# Varying a minibinder against a DUF4280 protein

The surface this binder covers is made of three short strands and their neighbouring loops, one of them at the very start of the target chain. It offers exposed backbone, hydrophobic patches and scattered polar and charged side chains. The target is a DUF4280 domain-containing protein from Aneurinibacillus, and its partner is an 80-residue minibinder.

Target sequence: MSVKVFDSNGGGQSYVVTGAVLSCSQGSAKSKLQTPFSHGVYSRGKAQMNIMDYKPNVNIMPFGVCSSMANPAVAAATAANNGRLTKMPCTPIVTMPWLNGKQNVLIAKHPALMNKCTNYCIYKGTISIEDDGQE

Starting binder: QEEDEILPSEYSQDDTEPVLLPPEMYLMTPKEAKKLVKKMPKKMKKRLKKMKKNAMTVRFKGKKYLFVKDKDGFMIWRIR

Modelled complex:
């Protein structure tokens, strides 16, 4: 067996770094994944993230406006607008670590964040990683 | 003057445990990693394949690397 190198082309997975682009199924705009502090592991000069980097307005930035009727502000605004959907500012509420982290590679003692990872906002938004940030 | 060598990684000691990445690790792209592996002597590659640990520290031409074994191949981190 030759020394085979892991290649994301074969698995469709990649490590996620600060500056990654996020999307929410209920959001009007993409946002950014970021961190105030590096975990000390890097790809192309950018800090790699782990599954614990899910804090709203620290790691997961807002997705513009929210269209979810599960969001009380949206439901109230829509009701006031004769039932016509009225979007309200995104206030992400994420209470769990990212799912589908790299279980066998730990950054700061938690699984590394991968482009396949997903999360959820309590207002029924599915949060996905659209771009791993590595460019 | 620096010696090429392969050592078991201090960050994991058996092939069933997760590899704990310490600070100051820099992931190599697949392109960079393939270039590194092409430059490695066949003897060194044989030693790497014979080691049973899931992570190995490799010193090659004065630089240190962490080779992390995965089912789809090695992930390689440059150690600073």
């Amino acid at each position: 067996m030759s020394v085979k190198v892991f290649d994301s082309n074969g698995g469709g997975q990649s490590y996620v770094v600060t500056g990654a682009v996020l999307s929410c199924s209920q959001g009007s705009a993409k946002s950014k994944l970021q961190t105030p502090f590096s975990h000390g592991v890097y790809s192309r000069g950018k800090a790699q993230m782990n599954i614990m980097d899910y804090k709203p307005n620290v790691n997961i930035m807002p997705f513009g406006v929210c269209s979810s009727m599960a969001n009380p502000a949206v439901a109230a605004a829509t009701a006031a607008n004769n039932g016509r959907l009225t979007k309200m500012p995104c206030t992400p509420i994420v209470t769990m670590p990212w799912l589908n982290g790299k279980q066998n590679v730990l950054i700061a003692k938690h699984p590394a964040l991968m482009n396949k990872c997903t999360n959820y906002c309590i207002y029924k938004g599915t949060i996905s990683i659209e771009d791993d940030g590595q460019e | 003057q620096e010696e090429d060598e392969i050592l078991p990684s201090e960050y994991s000691q058996d092939d069933t445990e997760p590899v704990l990445l310490p600070p100051e690790m820099y992931l190599m792209t697949p392109k960079e990693a393939k270039k590194l592996v092409k430059k490695m002597p066949k003897k060194m590659k044989k030693r790497l394949k014979k080691m049973k640990k899931n992570a190995m520290t490799v010193r090659f031409k004065g630089k240190k690397y962490l080779f992390v074994k995965d089912k789809d191949g090695f992930m390689i981190w440059r150690i600073r």

Every structure and outcome here is computed, and none has been confirmed by experiment. Each mutant is made from the working design, the best version so far, and compared with it. Substitutions are always in the binder.

## D72E

The binder's D72 sits in a loop against target F6. D72E is predicted to be neutral for binding. The longer glutamate keeps both the charge and the F6 contact, so the working design stays as it is.

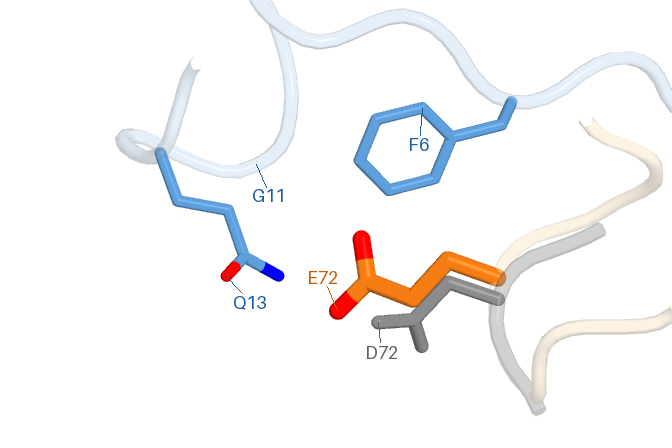
D72E near target F6, G11 and Q13, with the old side chain gray, the new one orange and target residues blue. In every panel, a dashed line is a polar contact in that particular model; the text follows the consensus of the predictions, so the two can differ.

## K69L and D72I

Binder strand residue K69 only grazes target N104, while D72 rests on target F6. In the model, the pair neither helps nor hurts binding. Leucine remains at the margin and isoleucine still meets F6, so neither finds a new partner.

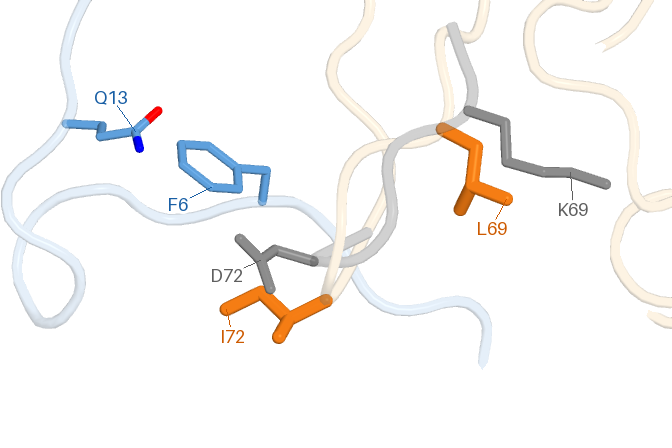
D72I and K69L, with target F6 and Q13.

## L21D

L21 lies against target V41 and V105, and its strand backbone hydrogen-bonds to target L106. For this binder, L21D is expected to hinder binding. The mutant cannot be placed reliably on the target, plausibly because burying a charge between valines is costly.

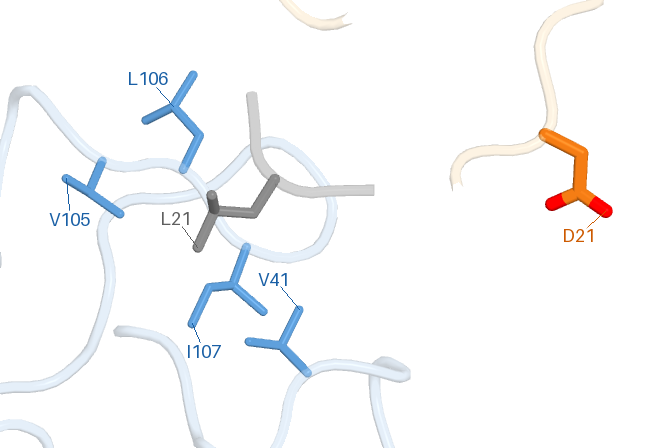
L21D laid onto the working design's pose, beside target V41, V105, L106 and I107.

## F67H and D70G

On one binder strand, F67 brushes target V3, while D70 forms a salt bridge with target K102 and a hydrogen bond with N104. With both substitutions, interaction with the target is predicted to be disfavoured. No dependable bound arrangement emerges. Losing the aspartate's bonds or loosening the strand could be responsible, but the two effects cannot be separated.

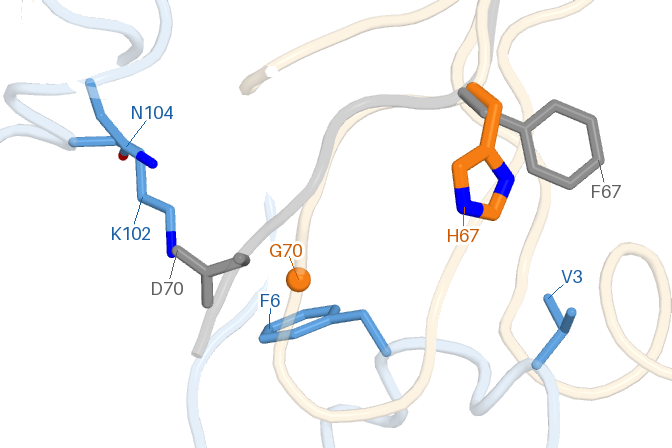
D70G and F67H laid onto the working design's pose, with target V3, F6, K102 and N104.

## E24G

Loop residue E24 makes a backbone hydrogen bond with target G40. Think of E24G as a predicted upgrade to binding. Glycine makes the same bond, so the contacts do not explain the gain, though its flexibility may ease the turn between strands. E24G joins the working design.

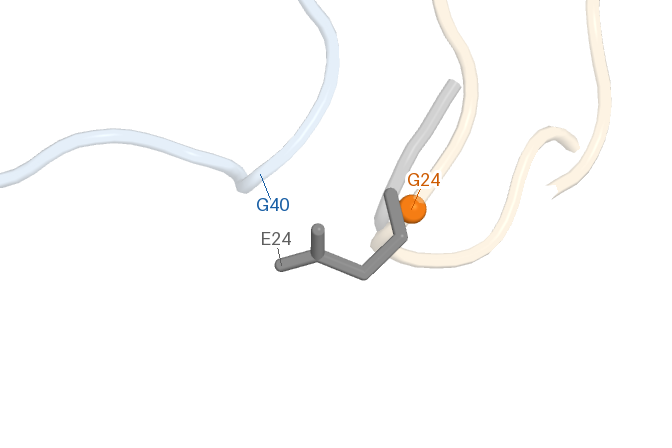
E24G beside target G40.

## P23I and D72L

Both loop residues touch the target only lightly, P23 at H39 and G40, and D72 now at K4 and F6. The pair is computed to be unfavourable for binding. Isoleucine settles against G40 and leucine against F6, but this closer contact apparently fails to make up for losing the proline, the aspartate or both.

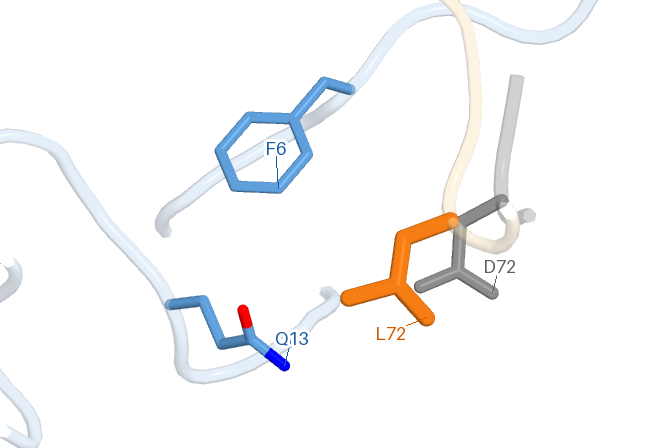
D72L near target F6 and Q13.

## D70L

D70 holds its salt bridge with target K102. When modelled, D70L hurts binding. Leucine lies against target F6 instead, suggesting that hydrophobic contact alone is a poor trade for a polar link to the lysine.

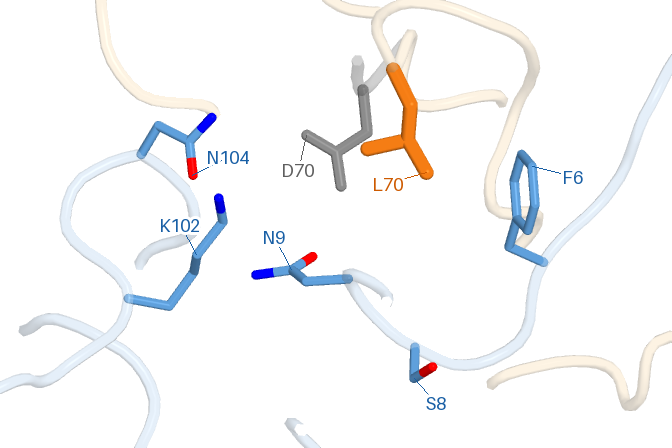
D70L with target F6, K102 and N104.

## D72I

D72 skims target K4 and F6. For this binder, D72I is predicted to hinder binding. The isoleucine rests on F6, binder M25 gains a backbone bond to target G40, and binder W77 reaches target V105, none of which explains the decline. D72I is neutral alongside K69L in the starting binder, so context seems to matter.

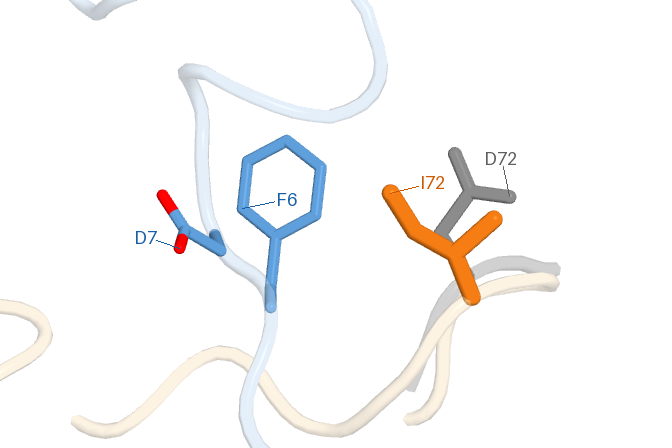
D72I near target F6 and D7.

## Y26E

Strand residue Y26 lies against target Y42. With Y26E, the modelled interaction is essentially unaffected. Glutamate keeps that contact and hydrogen-bonds to the backbone of target G45. Binder R80 also meets Y42, while binder M25 leaves target V41, so gains and losses may cancel.

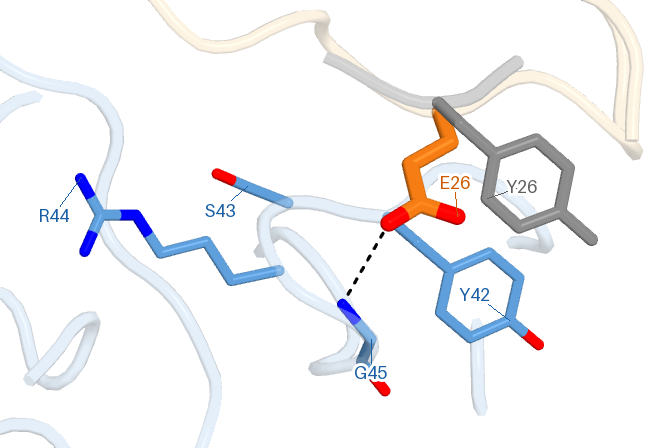
Y26E beside target Y42, S43, R44 and G45.

## L21M and K69L

L21 nestles among target V41, V105 and I107, while K69 hardly reaches target N104. Think of this pair as an expected downgrade to binding. Methionine keeps the leucine's contacts and also presses on target L106, while L69 stays peripheral. Branched leucine may fit better than flexible methionine, although L21M is not tested alone.

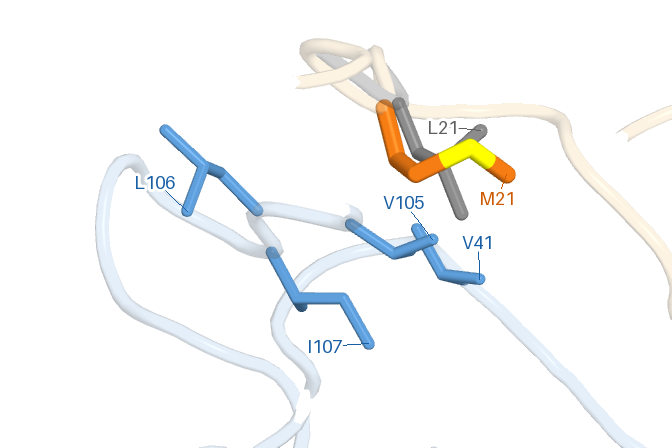
L21M among target V41, V105, L106 and I107.

## T29Y

Loop residue T29 leans on target R44. T29Y is predicted to be neutral for binding. Tyrosine meets the same arginine, and binder M25 gains a backbone bond to target G40. The larger ring seems to offer little extra.

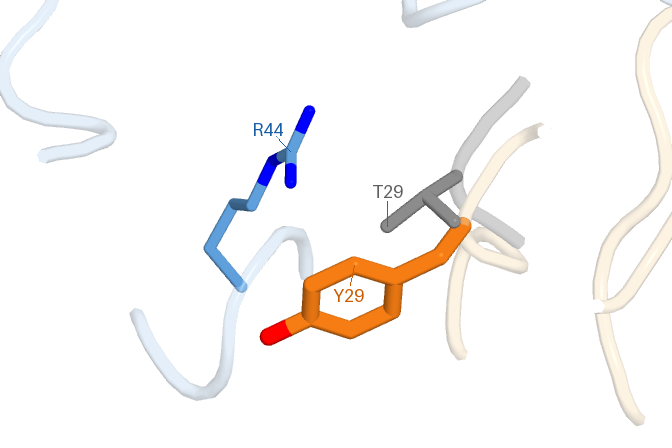
T29Y beside target R44.

## K34V and G73D

Helix residue K34 rests on target V5, and strand residue G73 grazes target K4 and F6. Evaluated together, the substitutions neither help nor hurt predicted binding. Valine has no lasting target contact, aspartate only brushes K4, and binder M25 again bonds to target G40. The lysine's contact appears dispensable.

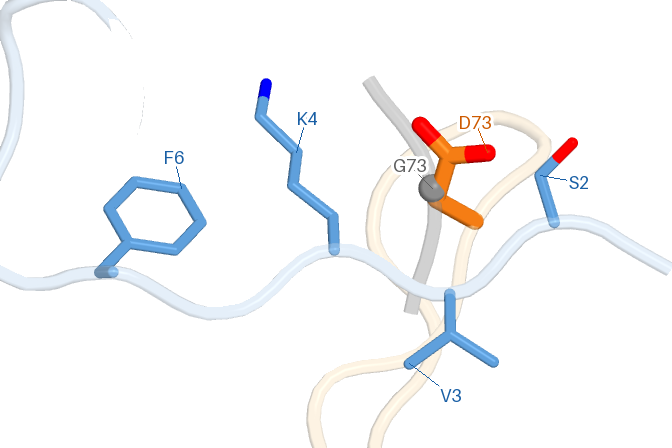
G73D near target S2, V3, K4 and F6.

## M75D

Strand residue M75 lies against the rings of target F6 and Y15. For this binder, M75D is predicted to help binding. Aspartate stays against Y15, hydrogen-bonds to it and forms a salt bridge with target K102. These polar links probably outweigh two losses, binder K49's contact with target V3 and binder F74's backbone bond to F6. M75D is carried forward with E24G.

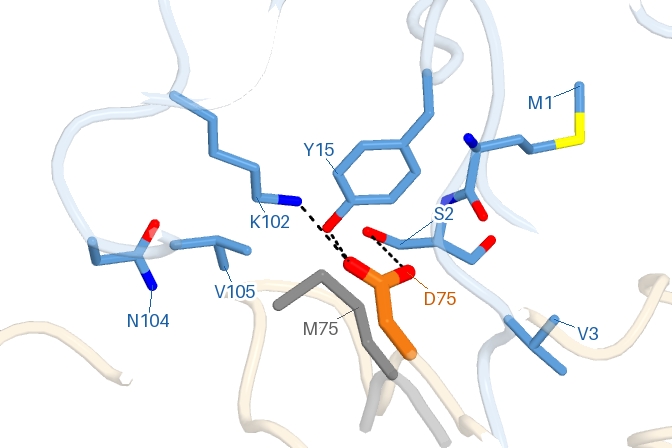
M75D with target residues including Y15, K102, N104 and V105.

## K49L

Helix residue K49 now has no persistent partner on the target. Under K49L, the interaction is expected to be unaffected. Leucine reaches target M1, S2 and V3, and binder K34 meets target V5. A chain end is often mobile, which may limit the value of covering it.

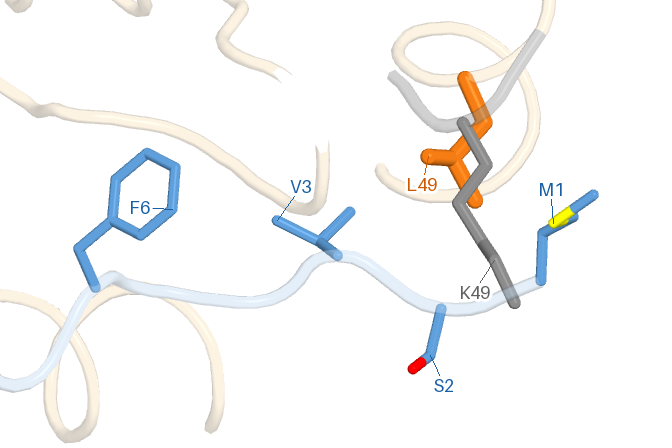
K49L near target M1, S2, V3 and F6.

## T29M and K49L

T29 touches target R44, while K49 has no stable contact. Think of the combination as neutral for modelled binding. Methionine stays on R44 and leucine again covers the target's first residues. Binder K34 meets target V5 and binder F74 regains its backbone bond to target F6, yet the additions bring no clear benefit.

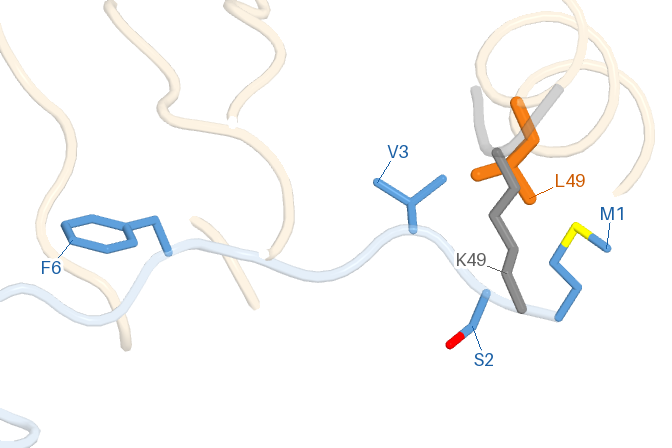
K49L in the double mutant, with target M1, S2, V3 and F6.

## P22G and D75E

Loop residue P22 skims target G40 and V41, while D75 bonds to target Y15 and K102. The pair is predicted to be favourable for binding. Glycine remains marginal. Glutamate keeps the Y15 contacts and trades the salt bridge for hydrogen bonds to the side chain and backbone of target S8, despite nearing the like charge of target D7.

Elsewhere, binder K34, K49 and D70 gain contact with target V5, V3 and F6 respectively, and binder T29 leaves target R44. Longer reach at 75, a freer loop at 22 or both could account for the gain. Both substitutions enter the working design.

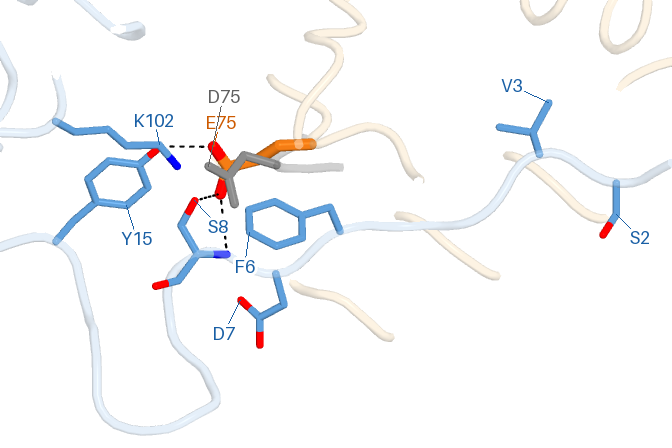
D75E with target F6, D7, S8, Y15 and K102.

## E75Y

E75 hydrogen-bonds to target S8 and Y15. In the prediction, E75Y hurts binding. Tyrosine lies against target F6 and Y15 and bonds to the backbone of Q13, while several contacts shift elsewhere. The ring probably cannot replace the acid's hydrogen bonds.

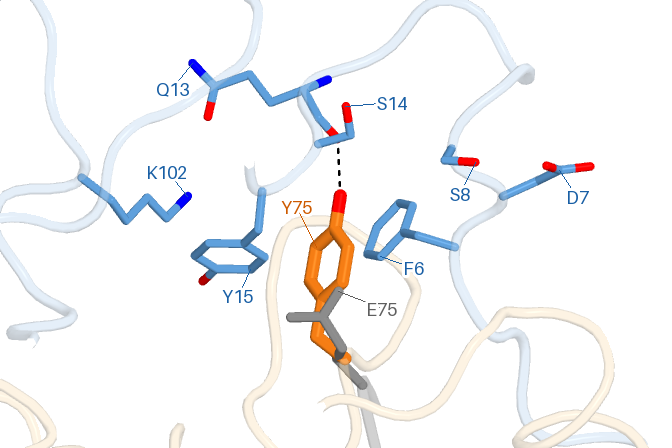
E75Y among target F6, S8, Q13 and Y15.

## D70Y and E75L

D70 touches target F6 and bonds to K102 and N104, while E75 bonds to target S8 and Y15. For this binder, the pair is predicted to hinder binding severely. Tyrosine rests on F6 and leucine on F6 and Y15, but all those polar links disappear, a likely cause of the large drop. Binder L27 also loses contact with Y15.

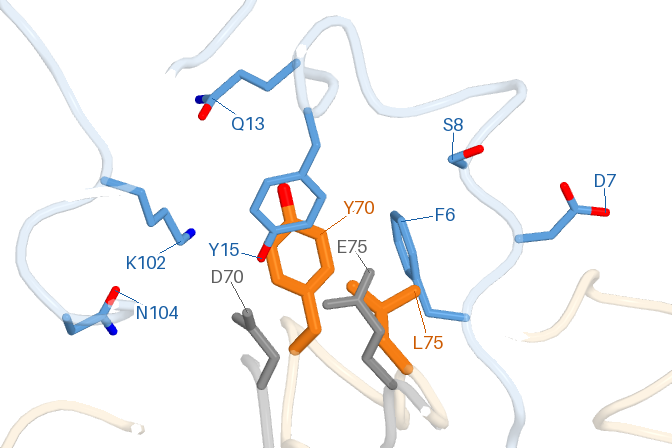
E75L and D70Y with target F6, S8, Y15, K102 and N104.

## D70Y

This mutant replaces only D70, the partner of target F6, K102 and N104. Under D70Y, the computed interaction is about unchanged. Tyrosine lies against F6 and K102 and hydrogen-bonds to the lysine, perhaps standing in for the salt bridge. This points to E75L, alone or in concert with D70Y, as the source of the preceding drop. The working design keeps D70.

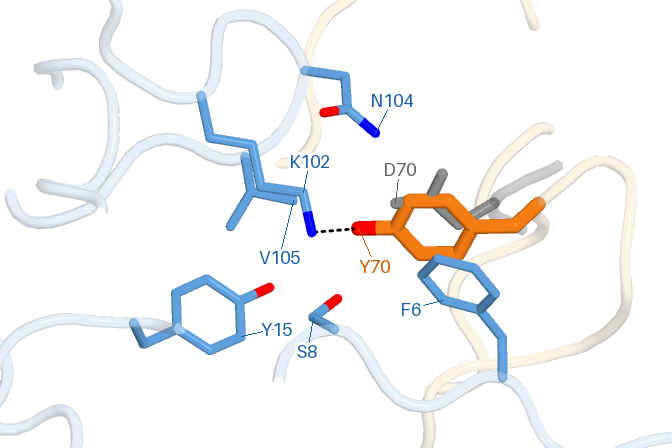
D70Y with target F6, Y15, K102 and N104.

## P22G, E24G and M75E together

The best design differs from the start by these three substitutions, and its predicted binding is far better, with a confidently modelled interface.

Final binder: QEEDEILPSEYSQDDTEPVLLGPGMYLMTPKEAKKLVKKMPKKMKKRLKKMKKNAMTVRFKGKKYLFVKDKDGFEIWRIR

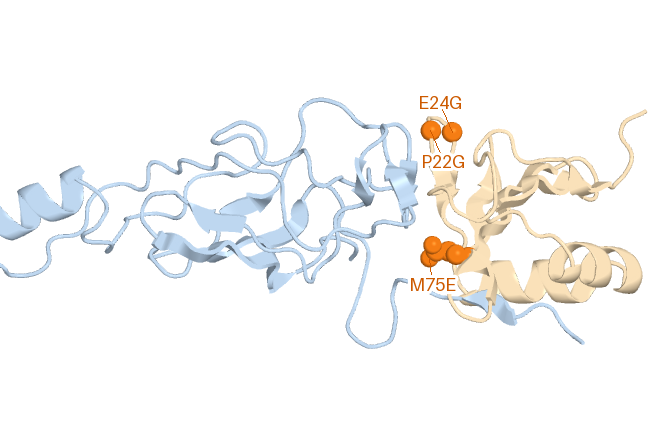
The final complex, with the target pale blue, the binder pale orange and the side chains that differ from the start as orange spheres.

## What this target wants

The predictions favour a binder that pairs its backbone with all three target segments: V19 and L21 with target N104 and L106, residues 24, 25 and 27 with target G40 and Y42, and F74 with target K4 and F6. Hydrophobic side chains support this framework, with L21 on target V41 and V105, W77 on target Y15 and V41, and the helices over target V3 and V5. Leucine is the preferred residue tried at 21, and glycine suits 24. Glycine at 22 is supported only together with E75.

Near target S8, Y15 and K102, the predictions favour polar partners. Binder position 75 does best with an acid that hydrogen-bonds to Y15, and position 70 with a side chain that bonds to K102, whether aspartate or tyrosine. They argue against a buried charge at 21, leucine at 70, and hydrophobic or aromatic residues at 75. Extra hydrophobic contact brings no predicted gain at 29 or 49, and at 72 it can be a liability.